# Side-chain replacements in a nanobody against a ricin B lectin domain-containing protein

The target is a ricin B lectin domain-containing protein from Cerrena zonata.

Target sequence: MIGKLILQVALITASAYTAVARPTLPVPISGTYRILNIGSGLFLDDLESEQTMGAPVVVRALNRPLTLNQEWNLVVFNGQFSTLQSVSSFINTDGATGVILNPSGAAALSLTSAPSGIFICALSSAVGCLTSPLTSAAPVTFAPLAGGLDQTWSFELVG

Starting nanobody, numbered sequentially along the chain: QVKLQESGGGLVQPGGSLRLSCASSVPLSSLNTLGWYRQAPGKQRELVAGILPSGRLVYADSVKGRFTISRDDAKNTVFLQMNSLTTEDTAVYYCNANGFSGLEQLPYWGQGTQVTVSS

In silico complex, binder last:
């Protein structure tokens, strides 16, 4: 709470001094990550390690003990786009209107920096950016980029 | 065009061992992830074991401690050593790889090899 209020006060103060952009977090490199939504506090999850075409990708609380279905293999292609693959199933994410698992393909994603995390967007701006629900085990969706915390993700390196 | 070919399946008694091989038509270093899946009759295909690009090995809980995935880059071959087999391991085993085609990561599947564990 106080951190957000301090940031907003800093923005008001910065307008008095000609606004200075705060540094953004670096875009993650290829690797294996747990992917936390800042707004929901939930992790990107391949529920029950689904391998069926069209099964939705969800968010859930971090499992204890830790499980492979909450780990994601990120692959970055020459700084142009990225793909996400479930470590528990080796199935890539896909979908034009929702985020699904596709054993025959992979969605091209654009990762961009934000002050408190990373936006994960489809290459087509008409599809939008990965957006978390607040409810555990509920599907993630693509929605137009609004910059909220429900669209802000933290990539926590596993290895 | 990546081609994967499994071999080494067969009939084995409970408690026995088998080693599956998956030959790749391309160098394994040109692929991203390498995996073995299985599908029992009436069940969904499931990842059994995999190799991440980092070299990290991952296993399904049901096979951990009994199965070992490995690779031999000189032979362009991925292996699955299966020990302490039970009837629940009866399935068609598929080799899978994800790799690059142009600017896309694409999954490639083998045809499968049958493993039958029966007394």
């Amino acid at each position: 709470m106080i951190g957000k209020l301090i940031l907003q006060v800093a923005l008001i103060t910065a307008s008095a001094y000609t606004a200075v952009a705060r540094p953004t977090l670096p875009v993650p490199i290829s690797g294996t990550y747990r992917i936390l939504n800042i707004g929901s506090g939930l992790f990107l999850d391949d529920l029950e390690s689904e391998q069926t075409m069209g099964a939705p990708v969800v968010v859930r609380a971090l499992n204890r003990p830790l499980t492979l279905n909450q780990e994601w293999n990120l692959v970055v292609f020459n700084g142009q786009f990225s793909t996400l693959q479930s470590v528990s199933s080796f199935i890539n994410t896909d979908g034009a209107t929702g985020v699904i698992l596709n054993p025959s393909g992979a969605a091209a994603l654009s990762l961009t920096s934000a002050p408190s995390g990373i936006f994960i967007c489809a290459l087509s701006s008409a599809v939008g950016c990965l957006t978390s629900p607040l409810t555990s085990a509920a599907p993630v969706t693509f929605a137009p980029l609004a910059g909220g915390l429900d669209q802000t993700w933290s990539f926590e390196l596993v290895g | 065009q990546v081609k994967l070919q499994e071999s080494g399946g067969g009939l084995v008694q409970p408690g026995g061992s088998l080693r599956l091989s998956c030959a790749s038509s391309v160098p394994l270093s040109s692929l991203n992830t390498l995996g073995w899946y299985r599908q029992a009759p009436g069940k969904q295909r499931e990842l059994v074991a995999g190799i991440l690009p980092s070299g990290r090995l991952v296993y399904a809980d049901s096979v951990k401690g009994r199965f070992t995935i490995s690779r031999d880059d000189a032979k362009n071959t991925v292996f699955l050593q299966m020990n302490s087999l039970t009837t629940e391991d009866t399935a068609v085993y598929y080799c899978n790889a994800n790799g690059f085609s142009g600017l896309e990561q694409l999954p490639y599947w083998g045809q499968g090899t049958q493993v039958t564990v029966s007394s």

All structures here, and all gains and losses, are computed estimates rather than measurements.

## I51→V, Y59→L and P107→R

With I51→V and Y59→L in the binder's CDR2 and P107→R in CDR3, the variant ranks lower than the starting design. Originally, P107 rests against target S104 and G105, I51 grazes target F90, and Y59 makes no lasting contact. The variant cannot be placed reliably on the target, so its new contacts are unknown. The starting design remains the template, the best design so far, on which each variant is built.

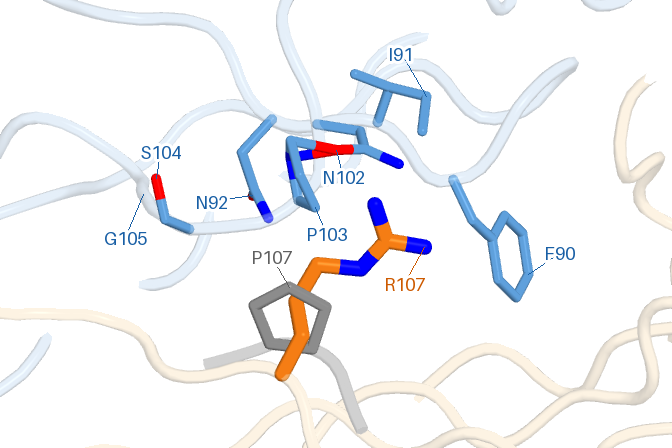
P107→R beside target P103, S104 and G105, with the old side chain gray, the new one orange and target residues blue. Each close-up shows one of several predicted models, with close polar atoms joined by dashes; some don't hold up in repeat predictions, and the text doesn't count them.

## N32→T, G35→A and L52→Y

Combining N32→T and G35→A in CDR1 with L52→Y in CDR2 is expected to hurt badly. In the template, N32 hydrogen-bonds to target N73 and touches V75, L52 lies against target V87 and F90, and G35 just reaches F90. A shorter side chain at 32 could miss its partner, while added bulk could crowd F90, but no dependable structure shows either. The replacements are dropped.

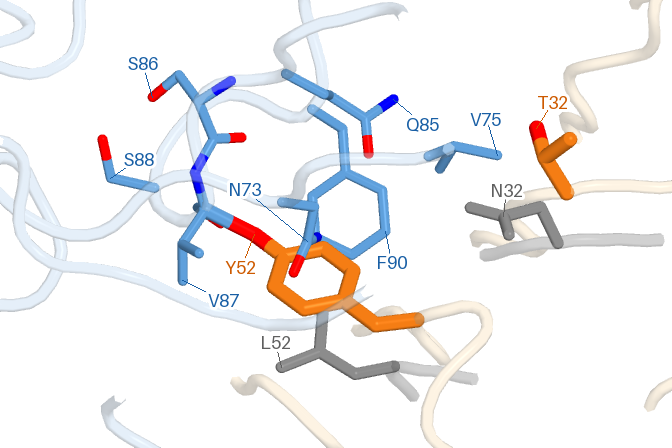
L52→Y and N32→T near target N73, V75, V87 and F90.

## R56→K, N98→Y and F100→I

The variant carrying R56→K in CDR2 and N98→Y and F100→I in CDR3 is predicted to bind much more weakly, and is discarded. Each original residue has a partner: R56 forms a salt bridge with target E71, N98 hydrogen-bonds to target N92, and F100 covers target V75 and F77. Lysine keeps the charge with a different geometry, and tyrosine is far larger than asparagine. With the new binding mode uncertain, no single replacement can be blamed.

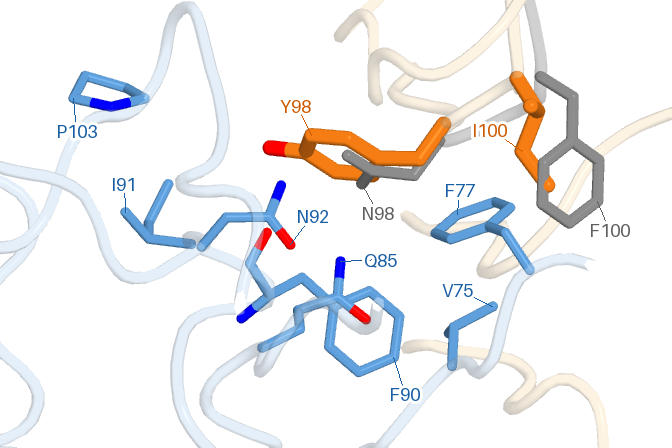
N98→Y and F100→I, overlaid on the template's pose, near target V75, F77 and N92.

## N32→D, R56→Q and F100→Y

The modelled interface deteriorates sharply with N32→D, R56→Q and F100→Y, one in each CDR. No trustworthy arrangement emerges, so only the old contacts offer clues. Glutamine cannot keep the salt bridge to target E71, aspartate puts a charge where N32 meets target N73, and tyrosine adds a hydroxyl to the ring facing nonpolar target V75 and F77. The template stays.

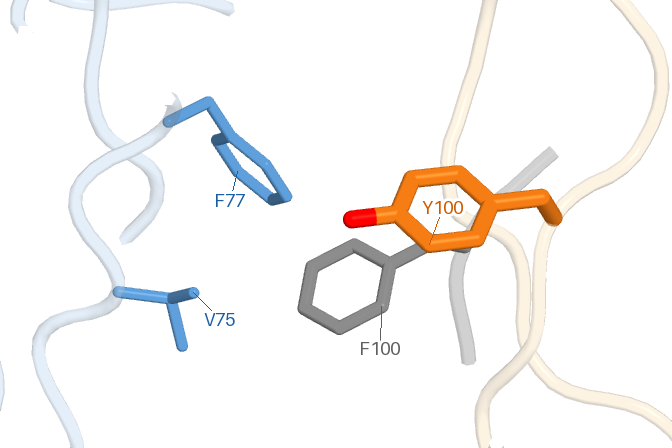
F100→Y, superimposed on the template's pose, with target V75 and F77.

## E104→R

The single CDR3 replacement E104→R is computed to be favorable. Glutamate only brushes target F77, whereas arginine hydrogen-bonds to the backbone of target G105 and leans on A106. Its long chain ends in hydrogen-bond donors, which plausibly suit the carbonyls of this target loop.

Other contacts shift too. Binder L103 gains a main-chain hydrogen bond with target A108, and binder Q105 hydrogen-bonds to target T83 and touches N92. Binder V58 lets go of target L68, and binder N98 loses its bond to target N92. The benefit may therefore come partly from a resettling of CDR3. This variant becomes the template.

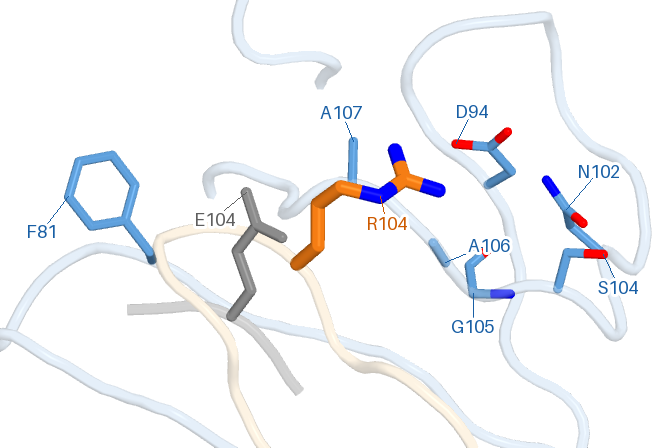
E104→R alongside target S104, G105, A106 and A107.

## V58→I, G99→K and Q105→M

With V58→I in CDR2 and G99→K and Q105→M in CDR3, the modelled interface improves. V58 touches only target F90, while isoleucine, one carbon larger, also reaches L68 and V87. M105 gives up glutamine's hydrogen bond to target T83 but adds contact with V75 and F77, still lying against T83 and N92 and bonding to the A106 backbone.

Both changes seem to cover nonpolar surface more fully, though neither is tested alone. Binder position 99 has no stable contact before or after. All three replacements enter the template.

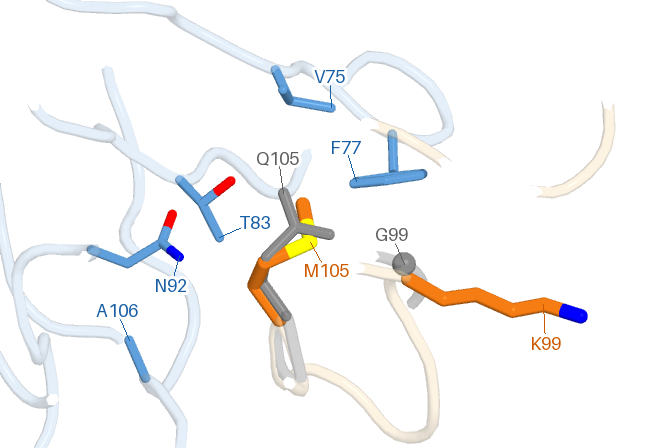
Q105→M and G99→K with target V75, F77, T83, N92 and A106.

## N32→V, T33→Y and R104→L

Making N32→V and T33→Y in CDR1 together with R104→L in CDR3 gives a variant that ranks far lower. The template residues hydrogen-bond to target N73, Q85 and the G105 backbone, respectively. Valine and leucine side chains cannot form such bonds, and tyrosine may be too large for threonine's place against target F90. These are inferences, since the variant's placement is unresolved, and nothing is carried forward.

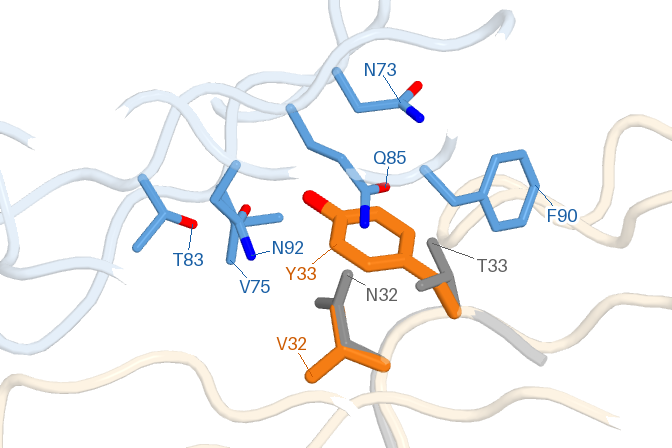
T33→Y and N32→V near target N73, Q85 and F90.

## T33→I, L52→Y and R104→K

Together, T33→I, L52→Y and R104→K are computed to be strongly unfavorable. Isoleucine lacks the hydroxyl that T33 offers target Q85, tyrosine enlarges a residue lying against target N73 and F90, and lysine may not reproduce arginine's bond to target G105. The new contacts cannot be established, and the template is kept. L52→Y has now appeared in two poor variants, but always with other replacements.

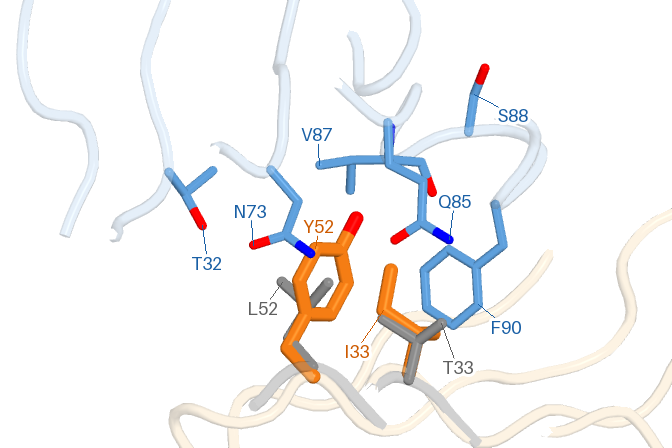
L52→Y and T33→I, laid over the template's pose, with target N73, Q85, V87 and F90.

## T33→D, G50→D and M105→I

Much weaker binding is predicted for T33→D, G50→D and M105→I, which span the three CDRs. T33 rests on target F90 and G50 skims it, so the aspartates could force charges against an aromatic ring, where shedding water is costly. Isoleucine also reshapes the side chain that reaches target V75 and F77. The variant has no reliable docked structure and is set aside.

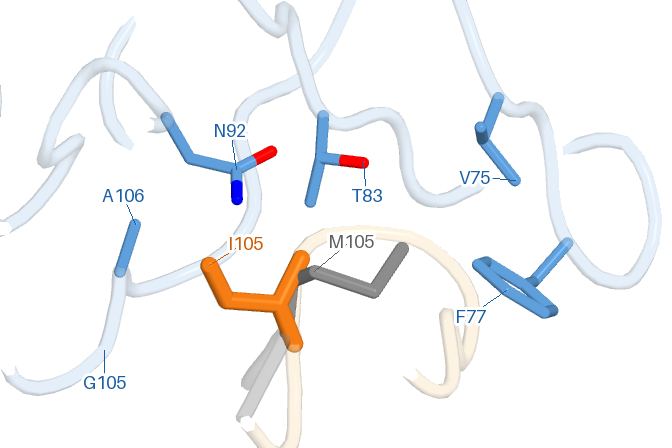
M105→I, overlaid on the template's pose, among target V75, F77, T83 and N92.

## M105→I

On its own, M105→I ranks far below the template. Isoleucine keeps the backbone bond to target A106 and the contacts with T83 and N92, but no longer reaches V75 or F77. Binder F100 also loses target A108. The two side chains are similarly hydrophobic, so shape is the likely cause: isoleucine is shorter and branches next to the backbone. M105 stays.

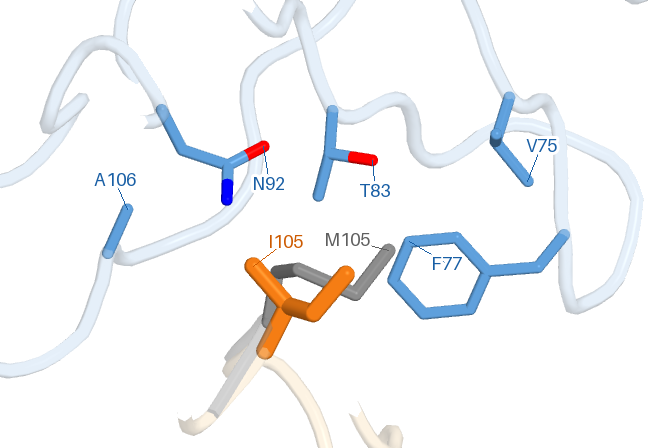
M105→I with target V75, F77, T83, N92 and A106.

## G50→T, P53→T and I58→L

The CDR2 replacements G50→T, P53→T and I58→L are expected to hurt considerably. G50 and P53 make only glancing contact with target F90 and N73, respectively, while I58 sits against target L68, V87 and F90. Replacing glycine and proline could alter the loop's shape, and leucine may fit that patch differently. The predicted complex is too uncertain to decide, and the template is unchanged.

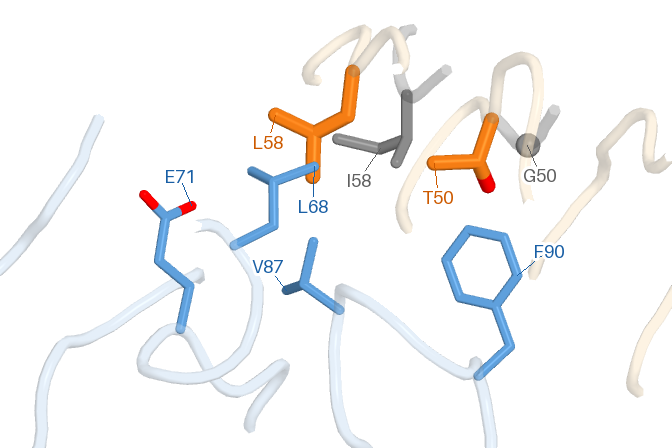
I58→L and G50→T near target L68, E71, V87 and F90.

## I58→V, M105→F and L106→D

With I58→V in CDR2 and M105→F and L106→D in CDR3, the modelled interface deteriorates greatly. Valine restores a side chain that earlier covered less of the patch around target F90. Phenylalanine puts a rigid ring in place of flexible methionine, and aspartate adds charge where L106 grazes target S104 and G105. No credible binding geometry separates these effects, and none of the replacements is kept.

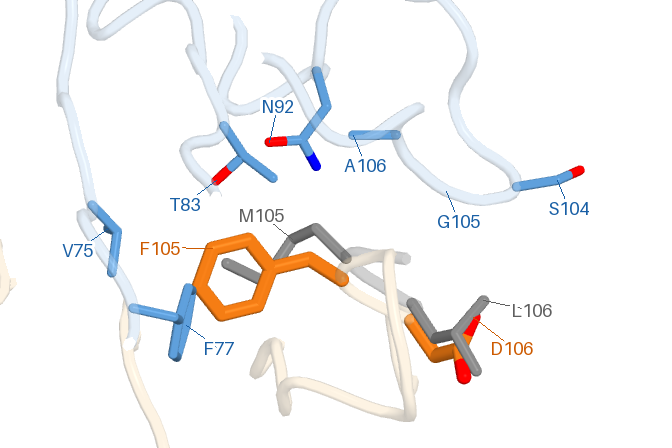
M105→F and L106→D beside target V75, F77, S104 and G105.

## R104→W

R104→W, alone in CDR3, is predicted to bind more weakly. Tryptophan spreads over target G105, A106 and A107 but loses arginine's hydrogen bond to the G105 backbone. Nearby, binder F100 parts from target A108, and binder M105 from target F77. The bulky ring may gain its own contacts at the expense of the loop's overall fit, so R104 remains.

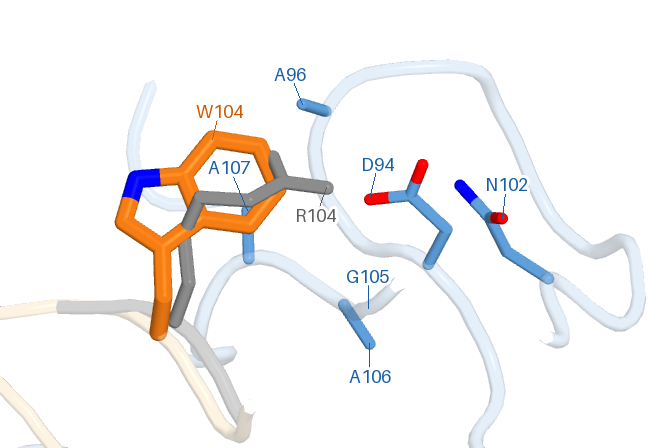
R104→W next to target G105, A106 and A107.

## M105→F

The isolated replacement M105→F ranks lower, though by less than M105→I. Phenylalanine retains target V75, T83 and N92 and the backbone bond to A106, but misses F77. Binder F100 picks up target V75 and S82, while binder I58 loses target F90. The ring seems to supply some of the reach that isoleucine lacks, without methionine's ability to bend into place. The template keeps methionine.

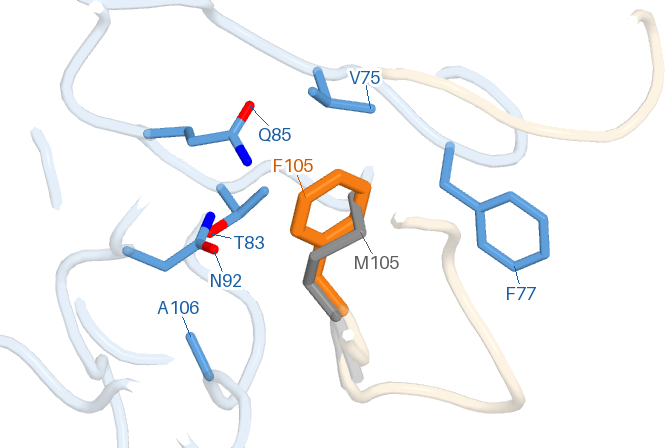
M105→F among target V75, F77, T83 and N92.

## L34→V, L103→K and P107→V

L34→V in CDR1, joined by L103→K and P107→V in CDR3, is computed to be highly unfavorable. In the template, L103 lies on target F81 and pairs its backbone with A108, P107 meets target S104 and G105, and L34 scarcely reaches target F90. A charged lysine may suit F81 poorly, but the variant's contacts cannot be read with confidence. It is not adopted.

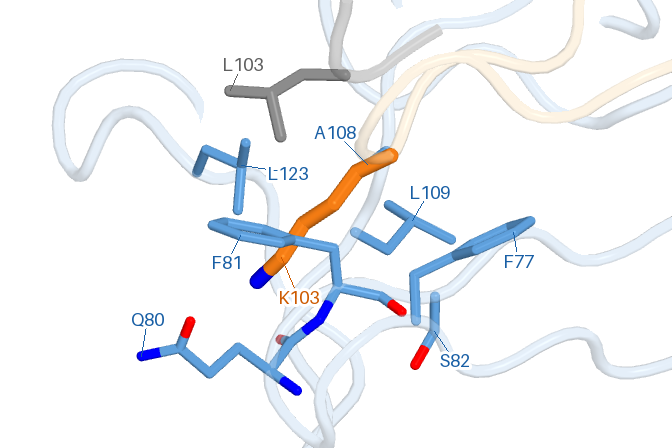
L103→K, superimposed on the template's pose, near target F81, A108 and L123.

## L34→I, R56→Y and F100→L

The variant with L34→I, R56→Y and F100→L, one in each CDR, ranks much lower. Tyrosine removes the charge that pairs with target E71, and leucine replaces a ring that contacts target F77, T83 and A108. L34 is marginal to the interface. Every variant altering R56 has fared badly, which suggests that its salt bridge matters, although none isolates it or yields a dependable structure. The template holds.

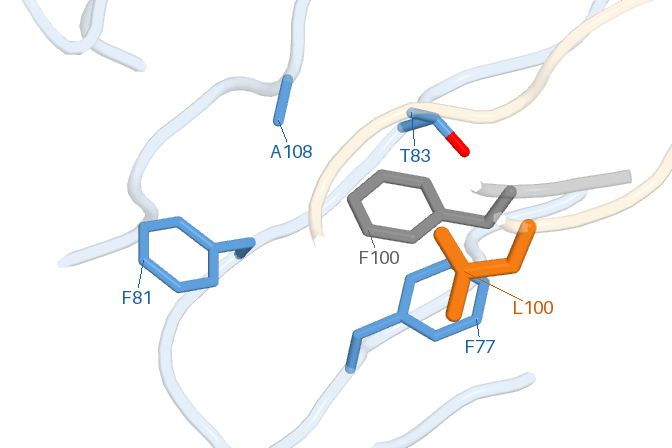
F100→L, laid over the template's pose, with target F77, F81, T83 and A108.

## F100→P, L106→V and P107→A

With F100→P, L106→V and P107→A in CDR3, the nanobody is predicted to bind more tightly. A107 keeps contact with target S104, loses G105, and gains a main-chain hydrogen bond with S104. Alanine has the backbone NH that proline lacks, which may explain the new bond. P100 retains target F77 but not T83 or A108, and V106, like leucine, only skims target S104 and G105.

Elsewhere, binder Y37 gains target I91, binder L52 gains target V87, and binder N98 recovers its bond to target N92. Binder R104 loses its bond to target G105, and binder M105 its contact with target F77, so neither interaction appears essential. A better loop conformation may outweigh these losses, though no one replacement can take the credit. All three are kept.

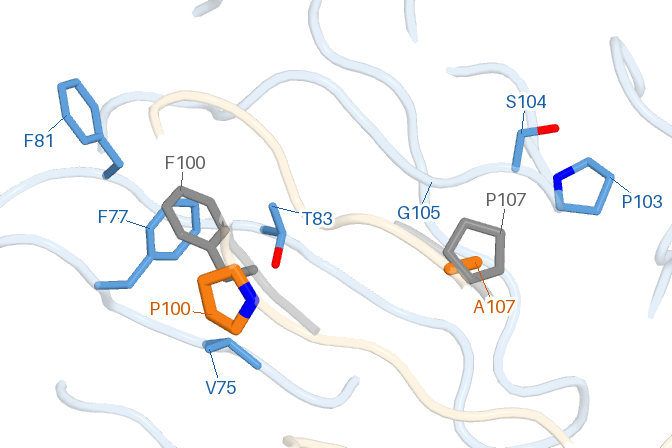
F100→P and P107→A with target F77, T83, S104 and G105.

## The resulting design

The best design overall carries V58→I, G99→K, F100→P, E104→R, Q105→M, L106→V and P107→A. It ranks far higher than the start, and its interface is predicted with confidence.

Final sequence: QVKLQESGGGLVQPGGSLRLSCASSVPLSSLNTLGWYRQAPGKQRELVAGILPSGRLIYADSVKGRFTISRDDAKNTVFLQMNSLTTEDTAVYYCNANKPSGLRMVAYWGQGTQVTVSS

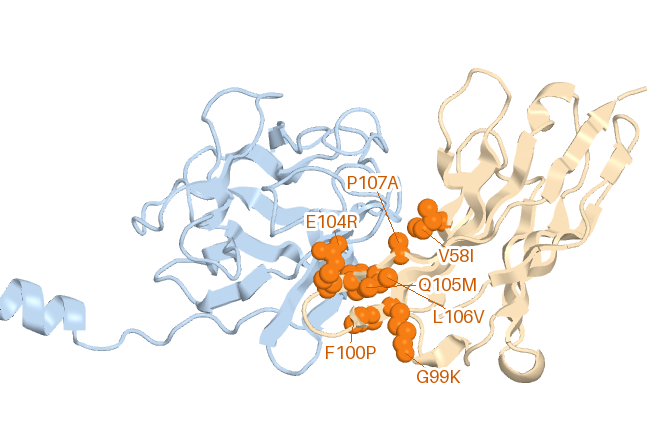
The whole final complex, with the target pale blue, the binder pale orange and side chains that differ from the start as orange spheres.

## What this target wants from a binder

The predictions favor aliphatic cover for target F90 and its neighbors, supplied by binder L47, L52 and I58. Around this patch they favor retaining the polar pairs: binder N32 with target N73, T33 with target Q85, R56 with target E71 and N98 with target N92. Evidence for these comes only from combined replacements. Framework Y37, Q44 and W109 add hydrogen bonds but are never varied.

In CDR3, the predictions favor a backbone that pairs with target S104, A106 and A108 through binder A107, M105 and L103, with L103 also covering target F81 and L123. The clearest side-chain preferences are arginine over glutamate or tryptophan at binder 104, and long, flexible methionine over isoleucine or phenylalanine at 105. An aromatic ring at binder 100 is dispensable, at least alongside V106 and A107.

The models argue against branching or a rigid ring at binder 105 and, more tentatively, against adding charge or bulk beside target F90, placing charge against target F81, or removing the surrounding polar partners.